User: The target is a bacterial 2Fe-2S iron-sulfur cluster-binding protein.

Target sequence: MPNIKYVTPDGTALELEAIDNETVMATARRNGIAGIDGECGGEMTCCTCHVIVAPEWFAKVGGPGPEEAELLEMVPAPTPTSRLSCQLHIHEGVDGLIVRIPDSQI

Starting minibinder: LSVFLRRILRFIARNPSEFARNYDYVLREVLRFLERSSLDEILEFMKQLMDVIRVLKRFYPKDRRAIERAKRLHVEALILRMRKKRAQ

Backbone model:
Amino acid sequence: MPNIKYVTPDGTALELEAIDNETVMATARRNGIAGIDGECGGEMTCCTCHVIVAPEWFAKVGGPGPEEAELLEMVPAPTPTSRLSCQLHIHEGVDGLIVRIPDSQI
Amino acid sequence: LSVFLRRILRFIARNPSEFARNYDYVLREVLRFLERSSLDEILEFMKQLMDVIRVLKRFYPKDRRAIERAKRLHVEALILRMRKKRAQ
Repeated sequence: MPNIKYVTPDGTALELEAIDNETVMATARRNGIAGIDGECGGEMTCCTCHVIVAPEWFAKVGGPGPEEAELLEMVPAPTPTSRLSCQLHIHEGVDGLIVRIPDSQI
Repeated sequence: LSVFLRRILRFIARNPSEFARNYDYVLREVLRFLERSSLDEILEFMKQLMDVIRVLKRFYPKDRRAIERAKRLHVEALILRMRKKRAQ
């Protein structure tokens, strides 16, 4: 099972084991991670599952599609490696993926 | 979706510069209405507002103020929804 590292705003790193075919958001919410709200449950209506992908991982996971990119325009501090975690699907190729939780989702 | 909110969405889509000019008033009236709306209705409003934003970007791409204020309205509706959810 892939492990995902979540870096919280205070710099704490939390390593969580994913369940097959989960998203980065789903893994975080199942484990009670603060700062990933997911208000629309991954229906791409909100922007409250914003994470910042570590640059060394961004090339592997790729950038957002057009619908996701539209929502990312509305997050408070978008970065070049920002993604919506509800769209980051976990598979063996992303074992060790590092994402940073932004200071706020709004 | 209520008649009021549908009229707001249609107004924004058809009169973006007027919407932008009157943003503070429209925001206040929308938030006052959403305060009494269900969480599901607020989310549906947000979904349809995203469709309106897409219309603005396609047909009024140079009206950047209207596009930005429509995006701001979406964020304000989200903030209200999160606040209402925590109050339950």

Every structure and every effect on binding here comes from computation, not from an experiment.

The first candidate is S37→A, at a binder loop residue with no steady hold on the target. Is that bad news for binding?

Model: No, the prediction is neutral. Alanine makes no steady contact either. The binder's R54 loses its salt bridge to target E67, at no apparent cost. The starting design remains the parent, the design each candidate is built from and compared with.

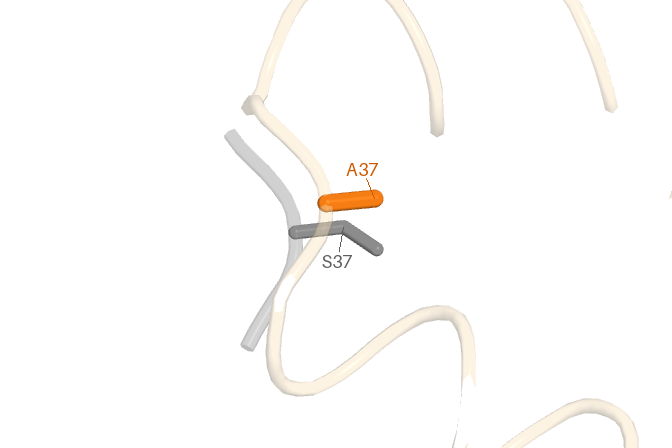
S37→A, with no target residue near enough to draw; close-ups show old side chains in gray, new ones in orange and target residues in blue. Throughout, dashed lines are the polar contacts of just the one model drawn; the text goes by what most predictions agree on, which may be fewer bonds.

User: In binder helix 4, L78 packs against target E39, T48 and I106. Rank L78→F against the parent: which binds more strongly?

Model: The parent is predicted to. The candidate has no reliable pose, but a rigid ring may be too bulky for the space leucine fills.

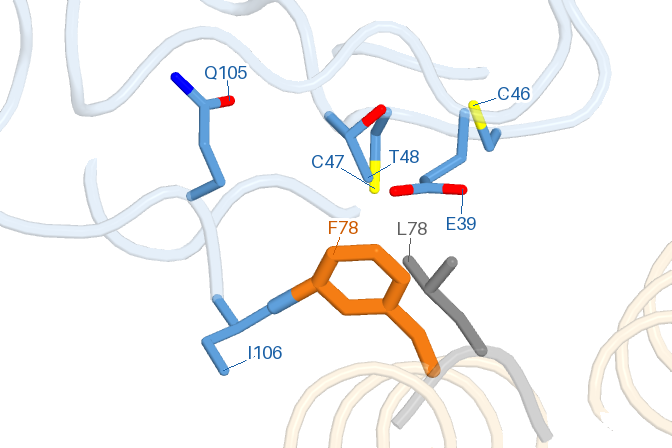
L78→F, with target residues including E39, T48 and I106.

User: In binder helix 3, M46 grazes target T45, and M50 rests on target L71 and M74. Do M46→R and M50→F together favour binding or disfavour it?

Model: They strongly disfavour it in the prediction, and neither new side chain can be placed reliably. Arginine's charge or a stiff ring in place of flexible methionine could be responsible; the pair doesn't separate them.

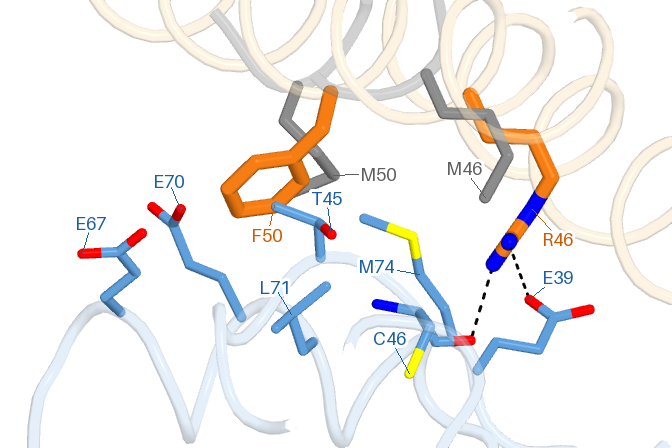
M46→R and M50→F, with target residues including T45, L71 and M74.

User: R54 in binder helix 3 forms salt bridges with target E67 and E70, while I79 in helix 4 brushes target I106. How's binding affected by R54→A with I79→W?

Model: Very negatively, as modelled, and the pose is uncertain. Alanine cannot pair with glutamates and tryptophan may crowd the interface, so either could contribute.

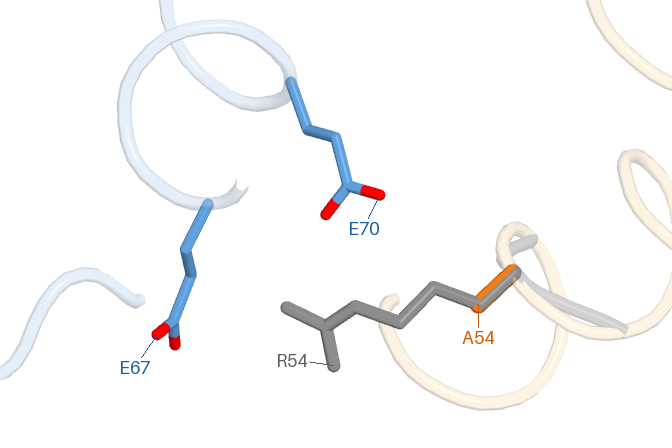
R54→A laid onto the parent's pose, with target E67 and E70.

User: Q48 in binder helix 3 has no lasting target contact. Predict the direction in which Q48→K shifts affinity.

Model: Neither direction; predicted affinity is about unchanged. Lysine also stays off the target, which probably makes its charge unimportant. The binder's V75 gains a contact with target M74, without evident benefit.

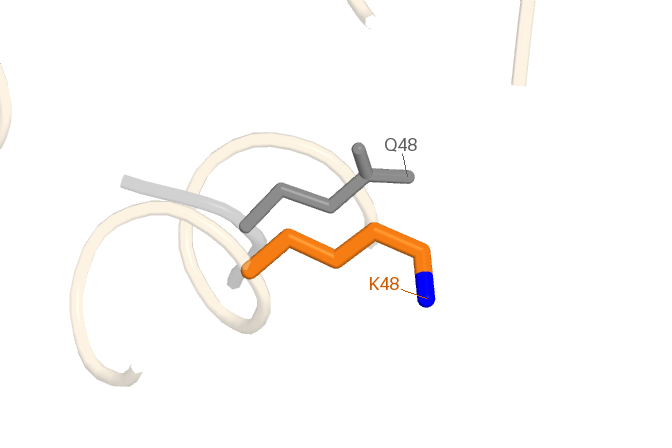
Q48→K, with no target residue near enough to draw.

User: Back to the binder's L78, against target E39, T48 and I106. Is L78→I bad news?

Model: No, it's neutral news in the model. Isoleucine keeps target I106 and trades E39 and T48 for C46, while the binder's M82 slips off I106. A greasy side chain of the same size seems to serve equally well, and the parent keeps leucine.

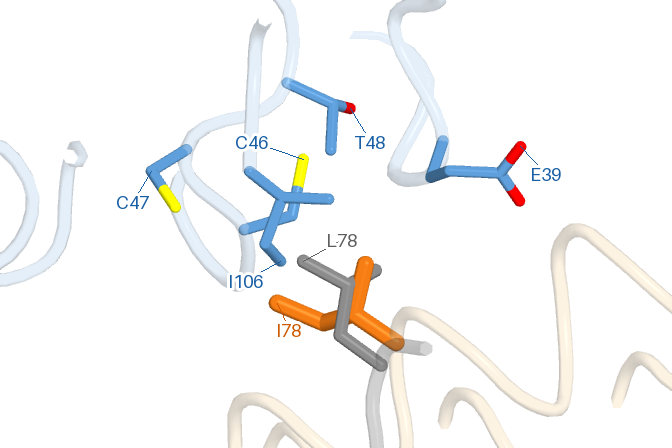
L78→I, with target residues including E39, C46, T48 and I106.

User: K85 in binder helix 4 makes a salt bridge with target E39. Which binds more strongly, K85→Q or the parent?

Model: Neither; the predictions look equivalent. Glutamine only skims E39, which suggests that lysine's salt bridge contributes little.

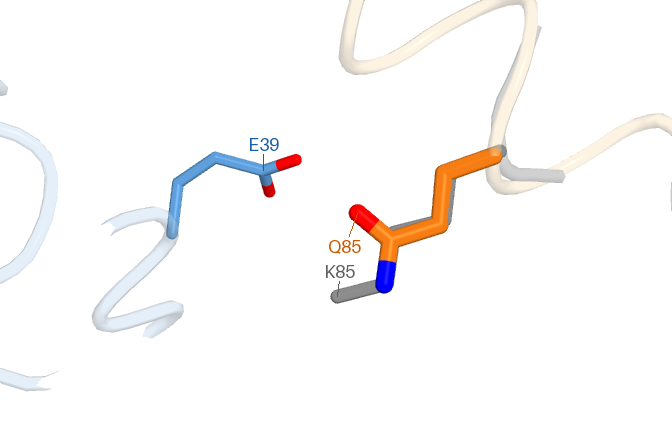
K85→Q, with target E39.

User: M82 in binder helix 4 lies against target E39 and I106. Does M82→A favour binding or disfavour it?

Model: It disfavours predicted binding. No dependable pose emerges, but alanine is probably too short to cover the surface methionine reaches.

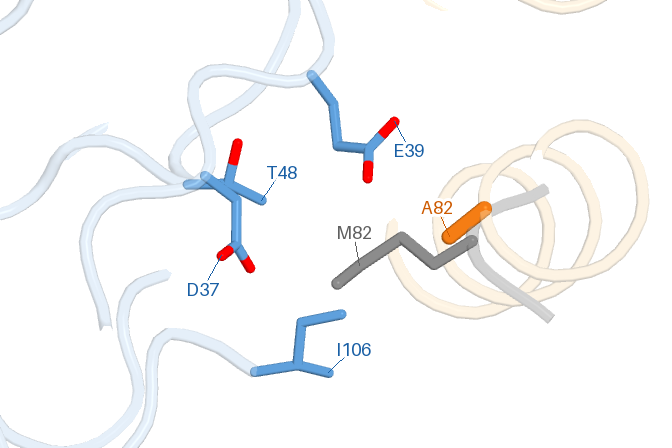
M82→A, with target D37, E39, T48 and I106.

User: H74 in binder helix 4 hydrogen-bonds to the backbone of target T45 and packs against target M74. How's binding affected by H74→L?

Model: Negatively, with a large predicted loss and no clear placement. Leucine gives up both the hydrogen bond and the flat ring, and this candidate alone cannot say which matters.

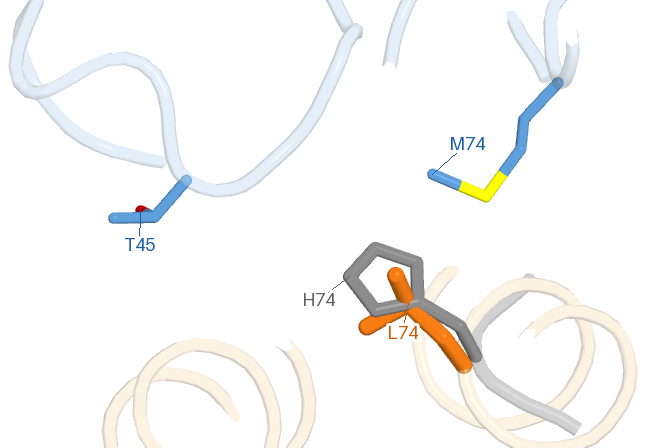
H74→L, with target T45 and M74.

User: The binder's R54 pairs with target E67 and E70. Which way does R54→Y alone shift affinity?

Model: Downward; affinity likely drops. The pose is unresolved, but neutral tyrosine presumably cannot stand in for a positive charge beside two glutamates.

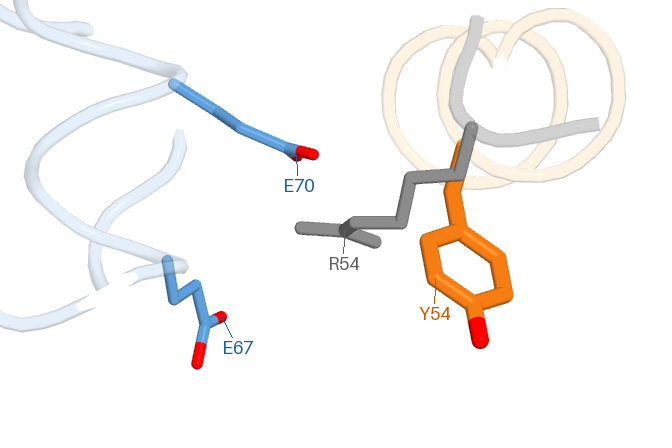
R54→Y, with target E67 and E70.

User: Next come R54→H, at that same glutamate pair, and R81→Y in binder helix 4, where arginine forms a salt bridge with target E39. Bad news for binding?

Model: Yes, predicted binding suffers badly, and the model settles on no trustworthy pose. Losing two positive charges that face acidic residues is a plausible cause, though each replacement's share is unknown.

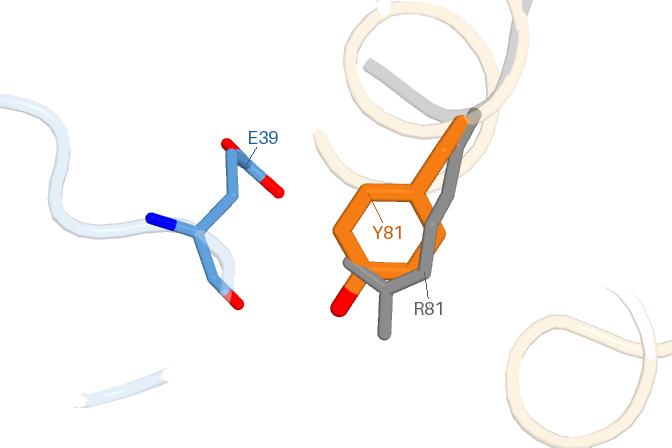
R81→Y laid onto the parent's pose, with target E39.

User: K71 in binder helix 4 pairs with target E73 and leans on target M74. How does K71→I rank against the parent?

Model: The parent is predicted to bind far more strongly. The candidate's contacts are uncertain. Lysine offers a greasy stem for M74 and a charged tip for E73, and short, neutral isoleucine probably cannot do both jobs.

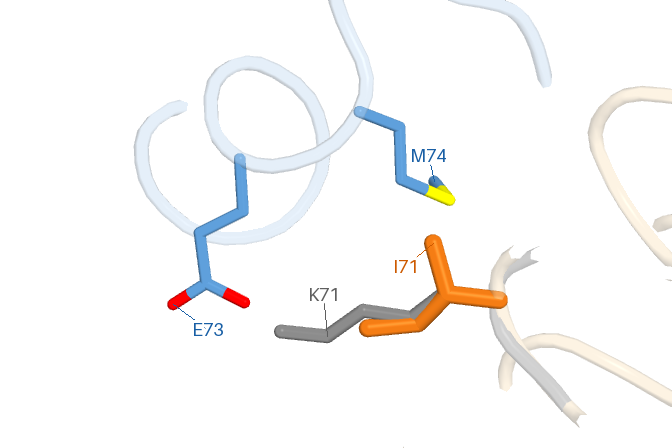
K71→I laid onto the parent's pose, with target E73 and M74.

User: Does L78→V, at the binder leucine touching target E39, T48 and I106, favour binding or disfavour it?

Model: The model disfavours it and gives no firm pose. With isoleucine tolerated and phenylalanine also worse, the site appears selective for size, and valine probably underfills it.

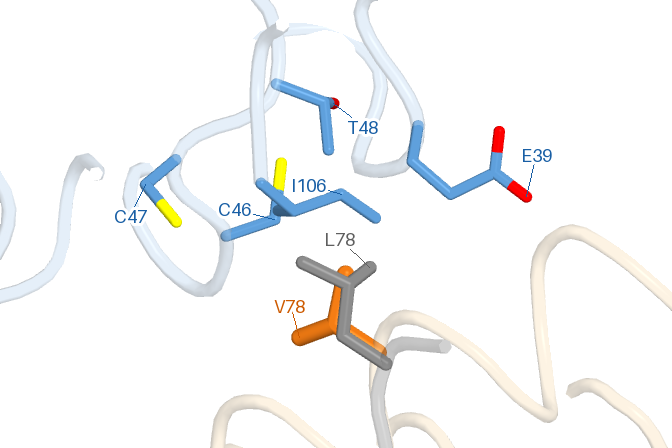
L78→V, with target residues including E39, T48 and I106.

User: How's binding affected by H74→F, at the binder histidine that meets target M74 and the T45 backbone?

Model: Positively, in the prediction, and this candidate becomes the parent. Phenylalanine packs against target L71 as well as M74. The hydrogen bond goes, as does a salt bridge from binder K47 to target E43. Since leucine fared so badly, a flat aromatic ring seems to matter more here than greasiness alone or the hydrogen bond.

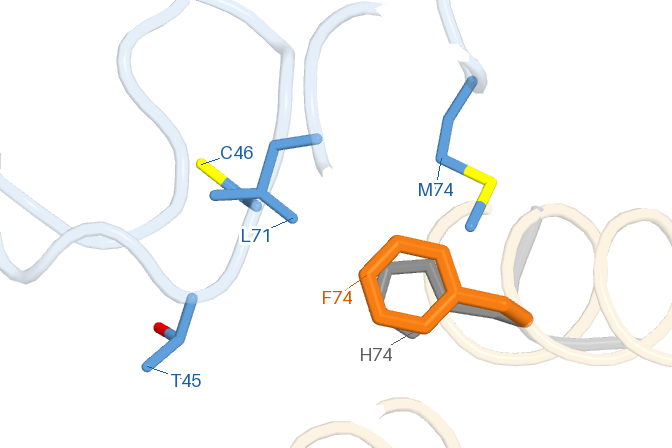
H74→F, with target T45, C46, L71 and M74.

User: In this parent, the binder's K85 hardly reaches target E39. Predict the direction in which K85→R shifts affinity.

Model: Upward; affinity likely rises, so R85 joins F74 in the parent. Arginine both packs against E39 and forms a salt bridge with it, and the binder's M82 gains target D37. Its longer reach and broad charged tip may secure a contact that lysine held only loosely.

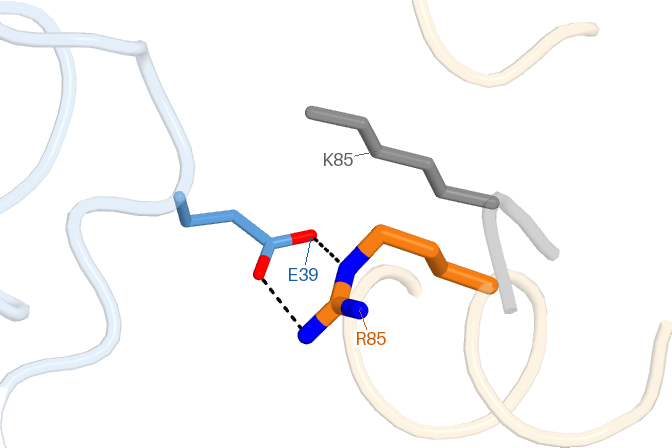
K85→R, with target E39.

User: L43 in binder helix 3 touches target C40. The binder's R81 has a salt bridge to target E39 and a hydrogen bond to its backbone. Is L43→F with R81→H bad news?

Model: No, good news: predicted binding rises, and both replacements enter the parent. F43 covers E39 as well as C40, while H81 hydrogen-bonds to E39 and packs against it. The binder's M50 loses target L71. Closer packing around E39 may outweigh the lost salt bridge, but neither replacement can be credited alone.

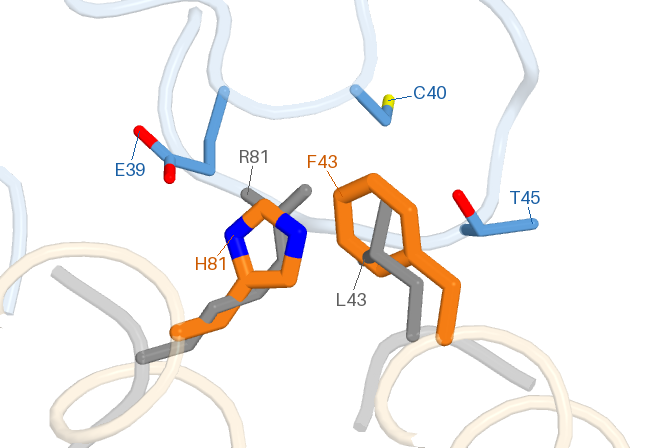
L43→F and R81→H, with target E39, C40 and T45.

User: R7 in binder helix 1 makes no steady target contact. Which binds more strongly, R7→E or the parent?

Model: Neither; they look equivalent in the model, so the parent stays. Glutamate doesn't engage the target either, and the charge reversal is probably too remote to matter.

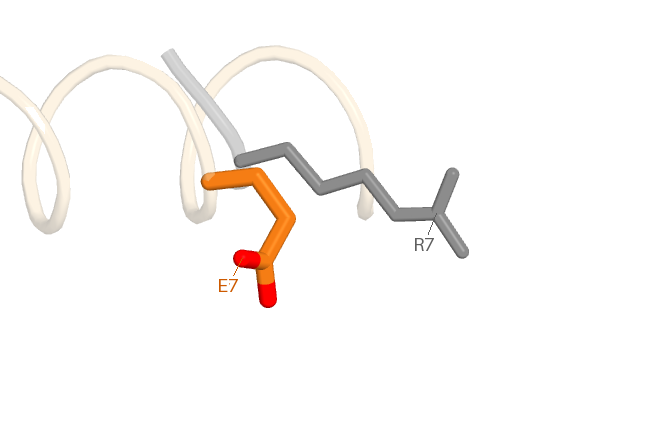
R7→E, with no target residue near enough to draw.

User: K57 in binder helix 3 forms a salt bridge with target E73. Does K57→H favour binding or disfavour it?

Model: It strongly disfavours predicted binding, so lysine stays. Histidine makes only glancing contact with E73. Shorter and mostly uncharged, it probably cannot maintain the pairing.

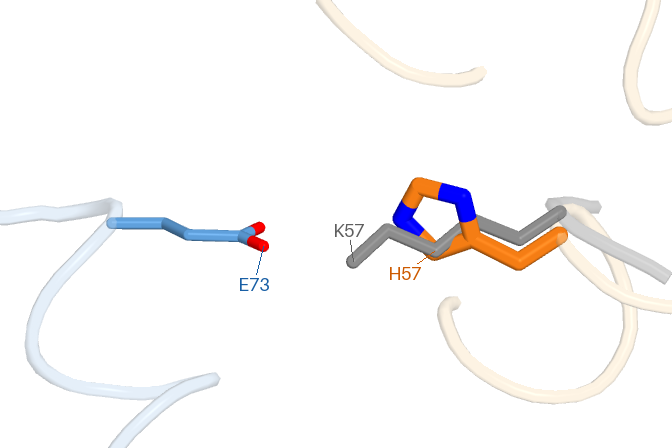
K57→H, with target E73.

User: Which design is best overall, and what does this target want from a binder?

Model: The best carries L43→F, H74→F, R81→H and K85→R. It is predicted to bind far better than the start, with a confidently modelled interface.

Final sequence: LSVFLRRILRFIARNPSEFARNYDYVLREVLRFLERSSLDEIFEFMKQLMDVIRVLKRFYPKDRRAIERAKRLFVEALILHMRKRRAQ

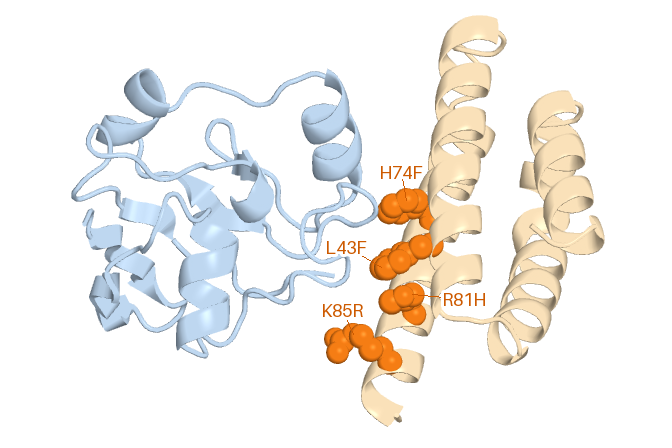
The final complex, with the target pale blue, the binder pale orange and side chains that differ from the start as orange spheres.

The predictions favour a greasy centre with positive charges on either side, all presented by binder helices 3 and 4. In the centre, the binder's F74 lays an aromatic ring on target L71 and M74, with binder M50 and V75 also touching M74. Binder position 78 suits leucine or isoleucine, and position 82 a long side chain such as methionine, reaching target D37, E39, T48 and I106.

On one side, target E70 and E73 call for long, positive side chains: the binder's R54, K57 and K71. On the other, target E39 is surrounded by binder F43 and H81, favoured as a pair, and by R85, which does better than lysine. The binder's R86 pairs with target D37.

In the binder, the predictions argue against removing the charge at 54, 57 or 71, putting leucine at 74, going larger or smaller at 78, trimming 82 to alanine, or combining M46→R with M50→F. The replacements tried off the interface, at 7, 37 and 48, make little predicted difference.